# Side-chain changes in a nanobody against a Brevundimonas HPt domain-containing protein

The target is the HPt domain-containing protein from Brevundimonas sp. Root1279.

Target sequence: MEAFRARFRERCAVDLVALESLWRDGVRSGDDLRVLAHGLAGSGGTFGFPAVSKAAALVDDALTDGRQPSDADMIALLSVLRETIS

Starting nanobody, numbered sequentially along the chain: QVQLVESGGGLVQAGGSLRLSCAASGSISSIYVMGWYRQAPGKERELVAAISSRGGTTYYADSVKGRFTISRDNAKNTVYLQMNSLKPEDTAVYYCAAGNIKIETLYWGQGTQVTVSS

All structures and binding outcomes here are computed predictions, and none is an experimental measurement.

## E104G

With E104G in CDR3, the binder is predicted to hold the target about as tightly as the starting design. Binder E104 hydrogen-bonds to target S43 and, through its backbone, to target R11, whereas glycine only grazes them. The glutamate therefore seems to add little overall. The starting sequence remains the working design.

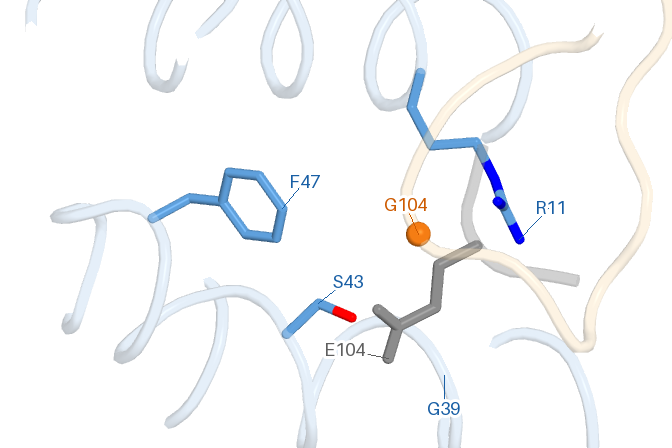
E104G, with the old side chain in gray, the new residue in orange and target R11, G39, S43 and F47 in blue. Each close-up shows one of several predicted models, with close polar atoms joined by dashes; the text follows the consensus of the predictions, so the two can differ.

## S52N and I101G

Predicted binding strength for the S52N/I101G variant is lower than for the working design. Binder I101 rests against target D32, V35 and L36, while binder S52 in CDR2 just brushes target S21. The variant has no reliable placement. Removing a hydrophobic side chain is a plausible cause, but the asparagine could also contribute. Neither change is kept.

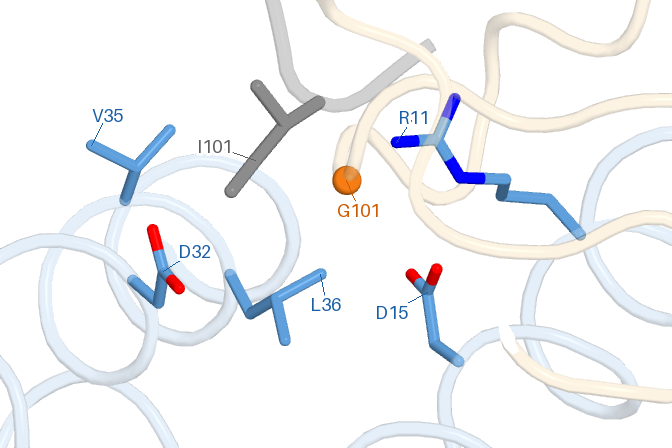
I101G laid onto the earlier pose, near target D32, V35 and L36.

## S52D and R54I

The S52D/R54I variant's modelled engagement with the target fades sharply. It removes the salt bridge from binder R54 to target D32 and introduces an acid at binder position 52, leaving no dependable pose. A more negative CDR2 may be a poor match for a surface carrying target D25 and D32. The working design stands.

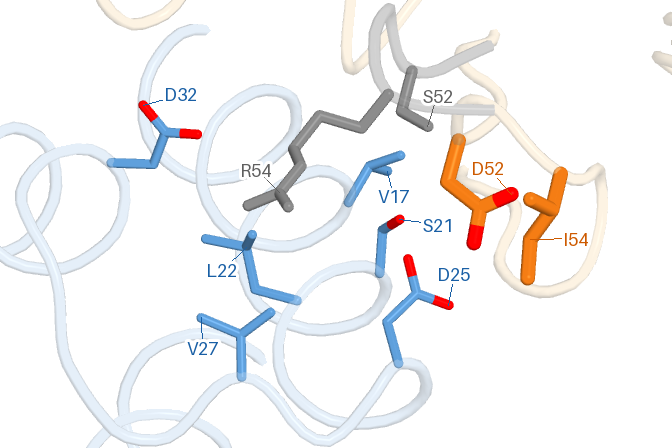
S52D and R54I with target S21, L22, D25 and D32.

## E104I

Under E104I, the interface is expected to become neither stronger nor weaker. Isoleucine keeps the backbone hydrogen bond to target R11 and settles against target F8, S43 and F47. However, the hydrogen bond to S43 goes, and binder I101 loses contact with target D32 and L36. These gains and losses may cancel, and the change is not adopted.

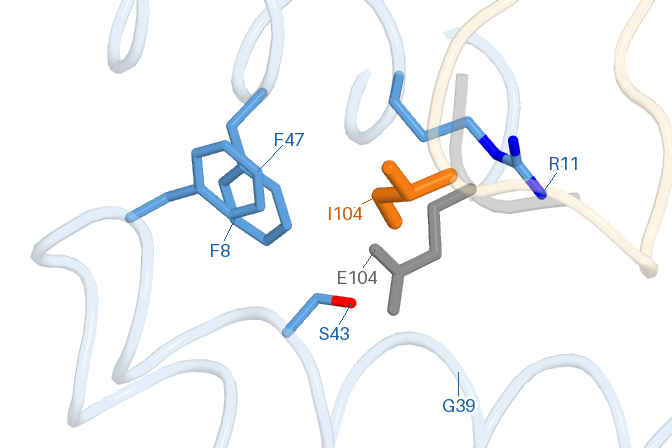
E104I among target F8, R11, S43 and F47.

## V33N and S52Q

With V33N and S52Q on the binder, predicted affinity falls far below that of the working design. Binder V33 in CDR1 lies against target V14 and V17, hydrophobic neighbors that offer little to a polar amide. Glutamine also adds bulk at binder position 52. Either could explain why the variant finds no convincing pose, and both are dropped.

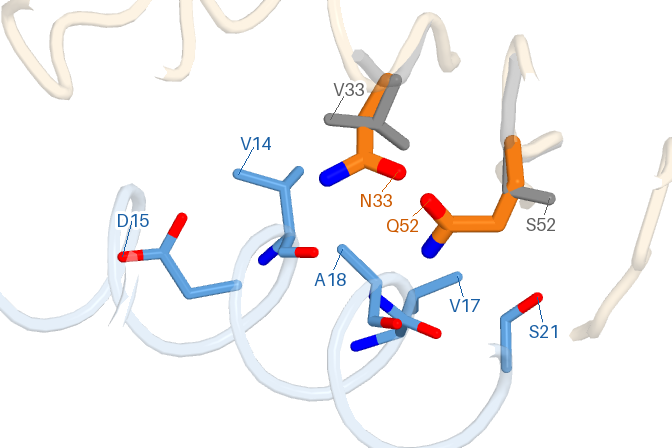
V33N and S52Q laid onto the earlier pose, facing target V14, V17, A18 and S21.

## V33I and T105N

In the presence of V33I and T105N, computed binding appears diminished. Isoleucine keeps binder position 33 hydrophobic but may crowd target V14 and V17. Binder T105 only skims target R11, though replacing it could alter the shape of CDR3. Without a trustworthy pose the cause stays open, and neither change is retained.

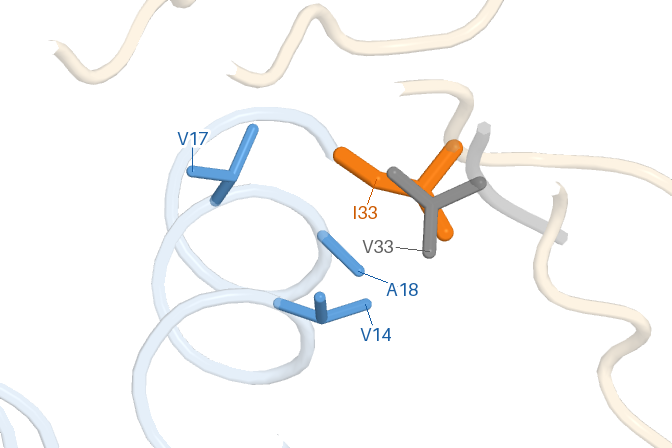
V33I beside target V14, V17 and A18.

## R54W and T57L

With R54W and T57L, the binder is predicted to hold the target more loosely. Binder R54 pairs with target D32, and binder T57 hydrogen-bonds to target S21. Tryptophan lacks the charge and leucine the hydroxyl, so lost polar contacts are a reasonable explanation, although the variant cannot be placed with confidence. The pair is discarded.

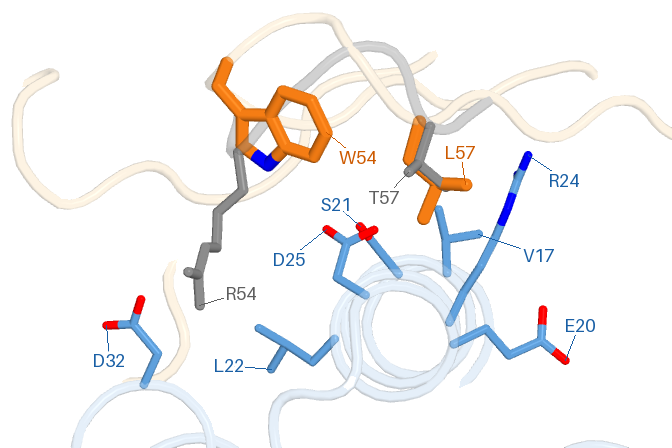
R54W and T57L laid onto the earlier pose, near target S21, R24, D25 and D32.

## S52E

Predicted binding strength for the S52E variant is far lower than for the working design. Binder S52 makes only a glancing contact with target S21, yet this change alone leaves no reliable pose. Glutamate may be too large here, or costly to bury with its charge. Even a lightly contacting position can evidently be restrictive, and serine stays.

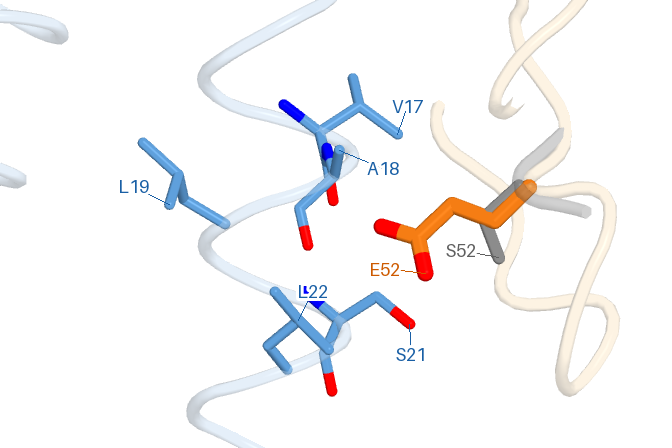
S52E laid onto the earlier pose, beside target V17, A18, S21 and L22.

## E104W

The E104W variant's modelled engagement with the target intensifies greatly. Binder position 104 gives up its hydrogen bonds to target R11 and S43, and the tryptophan instead lies against target R11 and V14. Since glycine and isoleucine make little difference here, the benefit probably comes from the broad aromatic ring more than from removing the acid.

The pose also shifts. Binder L47 gains contact and a backbone hydrogen bond with target E10, while binder Y32 loses its hydrogen bonds to target R11 and D15. E104W joins the working design.

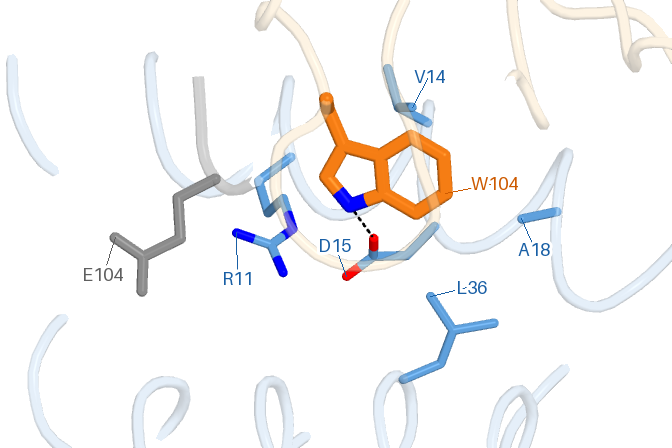
E104W with target R11, V14, D15 and L36, the old binder laid onto the new pose.

## R54Y and G55N

With R54Y and G55N on the binder, predicted affinity increases. In the working design's current pose, binder R54 forms a salt bridge with target D25, and binder G55 has no consistent partner. The new tyrosine sits against target A18, L22 and D32 and hydrogen-bonds to D32. The asparagine hydrogen-bonds to target D25 and the backbone of target S21.

Both seem suited to this mixed polar and nonpolar patch, though their contributions cannot be separated. The pose moves again, restoring the hydrogen bond from binder Y32 to target D15. Both changes are carried forward.

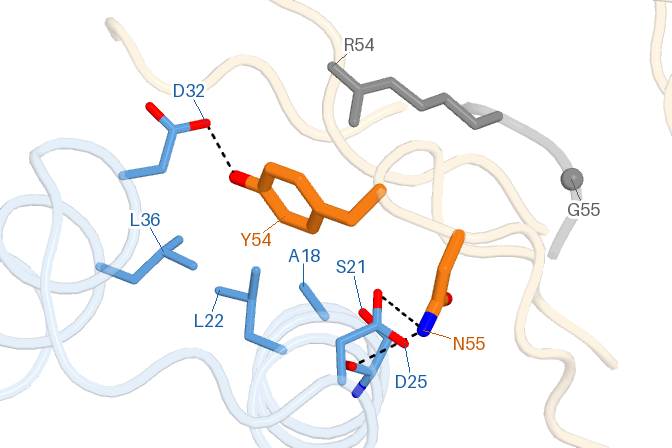
R54Y and G55N with target A18, S21, L22, D25 and D32, the old binder laid onto the new pose.

## V33W and W104Y

In the presence of V33W and W104Y, computed binding appears greatly diminished. Binder W104, which now touches target R7 and F47 and hydrogen-bonds to target S43, gives way to a tyrosine bonded to target D15. Binder W33 still meets target V14, but in the framework, binder Y37 loses target E10 and V14, and binder E44 loses its salt bridge to target R9. The bulk at position 33 may push the framework away. The pair is not kept.

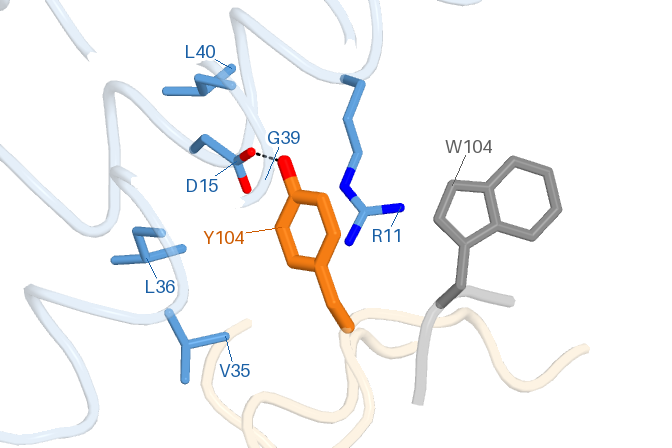
W104Y with target R11, D15 and G39, the old binder laid onto the new pose.

## N55Y and I103A

With N55Y and I103A, the binder is predicted to grip the target less tightly. Binder Y55 reaches target L22, D25 and V27 but lacks the asparagine's hydrogen bonds to target S21 and D25. Binder A103 keeps the backbone bond to target R11, although nearby binder I101 loses target L36. The missing hydrogen bonds may explain the drop, but the alanine could share responsibility. The working design is unchanged.

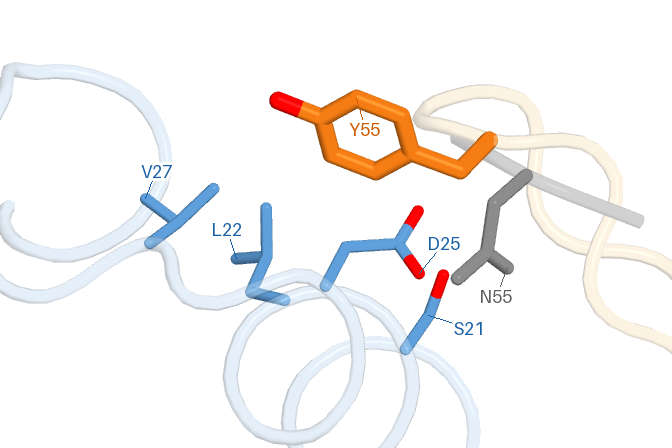
N55Y beside target S21, L22, D25 and V27.

## Y54T and L106F

Predicted binding strength for the Y54T/L106F variant is far lower than for the working design. Threonine hydrogen-bonds to target S21 but gives up the tyrosine's contacts with target A18, L22 and D32. Binder L106 spans target E10, R11 and V14, whereas phenylalanine retains only V14. Both positions cover less of the target, which probably accounts for the loss, and both revert.

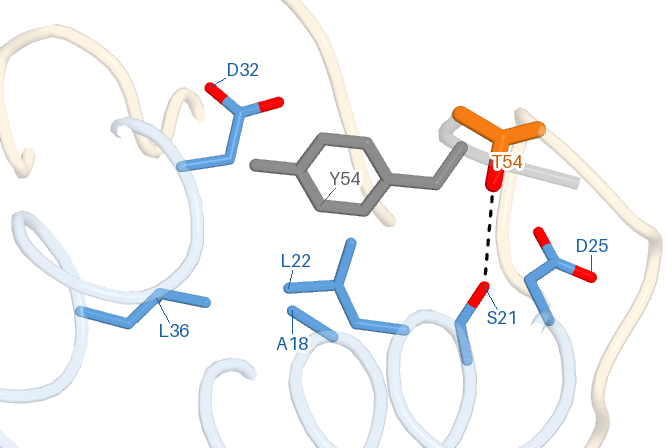
Y54T with target A18, S21, L22 and D32.

## Y54K and N55F

The Y54K/N55F variant's modelled engagement with the target falls off steeply. Binder K54 finds no lasting partner, and binder F55 lies against target D32 and L36, so the hydrogen bonds made by both original residues disappear. The pose shifts, and binder Y37 comes away from target E10. The phenylalanine's new contacts apparently cannot make up for this, and the variant is set aside.

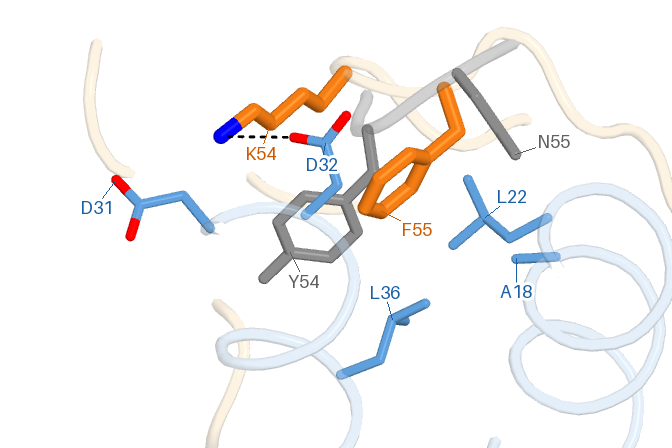
Y54K and N55F with target A18, L22, D32 and L36, the old binder laid onto the new pose.

## I103Q and T105W

Under I103Q and T105W, the interface is expected to stay about as strong. Binder position 103 hydrogen-bonds to target R11 through its backbone, which glutamine preserves. Binder T105 hardly reaches the target, while tryptophan meets target F4, R7 and F47. The contacts do not explain why this extra surface brings no gain. Neither change is carried forward.

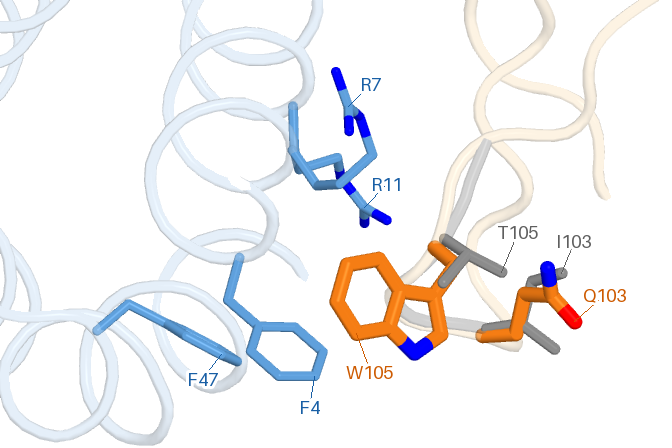
I103Q and T105W with target F4, R7, R11 and F47.

## K102S and W104Y

With K102S and W104Y on the binder, predicted affinity rises above that of the working design. Neither lysine nor serine at binder position 102 makes a stable target contact. Binder Y104 keeps the backbone bond to target R11 but leaves target R7, S43 and F47. It nestles against target R11, V35, L36 and G39 and hydrogen-bonds to target D15.

A ring tipped with a hydroxyl plausibly suits a nonpolar patch bordered by an acid, though an indirect effect of K102S cannot be excluded. The result also suggests that V33W is the liability in the earlier V33W/W104Y pair. Both changes enter the working design.

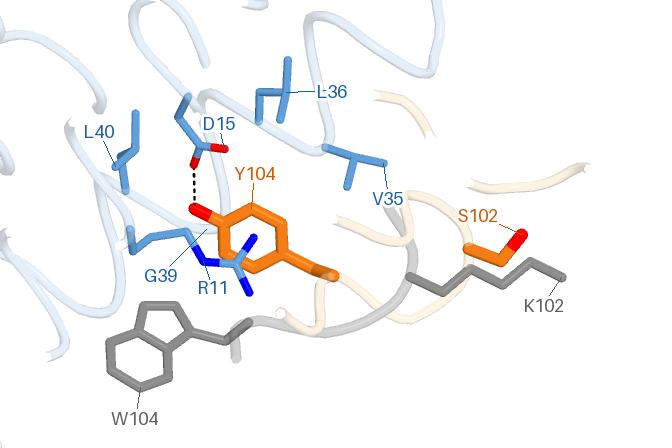
K102S and W104Y with target R11, D15, V35, L36 and G39, the old binder laid onto the new pose.

## S52E on the updated working design

In the presence of S52E, computed binding again appears greatly diminished. Binder S52 now hydrogen-bonds to target S21, and with glutamate there is once more no credible pose. The same result on two backgrounds suggests a local limit on size or charge. Serine is retained.

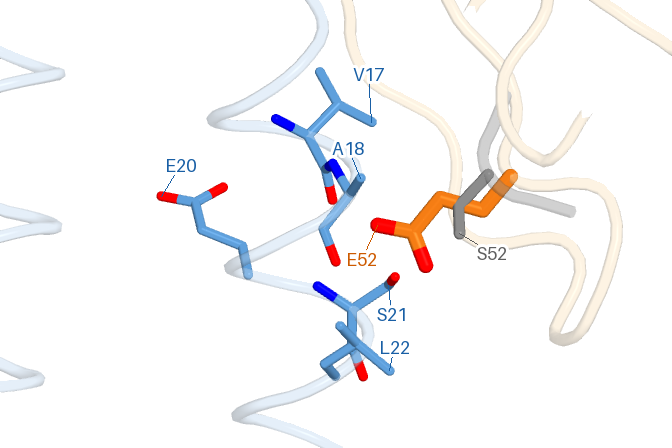
S52E laid onto the earlier pose, near target V17, E20, S21 and L22.

## The resulting design

The best design overall carries R54Y, G55N, K102S and E104Y, the last reached by way of tryptophan. It is predicted to bind far better than the starting nanobody, with a confidently modelled interface.

Final sequence: QVQLVESGGGLVQAGGSLRLSCAASGSISSIYVMGWYRQAPGKERELVAAISSYNGTTYYADSVKGRFTISRDNAKNTVYLQMNSLKPEDTAVYYCAAGNISIYTLYWGQGTQVTVSS

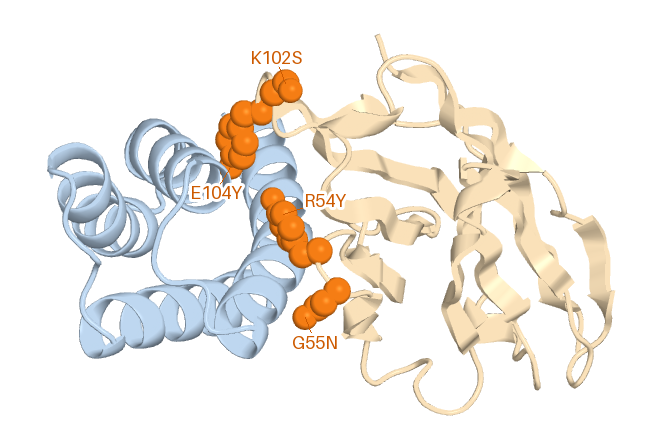
The whole final complex, with the target in pale blue, the binder in pale orange and the side chains that differ from the start as orange spheres.

## What this target wants from a binder

The predictions favor aromatic side chains at two binder positions on this helical surface. At 104, tryptophan gives the one gain traceable to a single change, and the best design has a tyrosine that lies along target R11 and bonds to target D15. At 54, they favor tyrosine together with asparagine at 55, covering target A18 and L22 while hydrogen-bonding to target S21, D25 and D32.

They also favor keeping the surrounding support. Binder V33 and I101 supply aliphatic contacts to target V14/V17 and V35/L36 respectively, binder Y32 bonds to target R11 and D15, and the small binder S52 bonds to target S21. In the framework, binder Y37 contacts target E10 and V14, while binder E44 and R45 complement the charges of target R9 and E10.

The clearest thing to avoid is glutamate at binder position 52. Variants that replace binder V33, Y54, N55, I101 or L106 also fare worse, though always with a second change present. Added contact alone is a poor guide, since the variant with tryptophan at binder position 105 touches more of the target without improving predicted binding.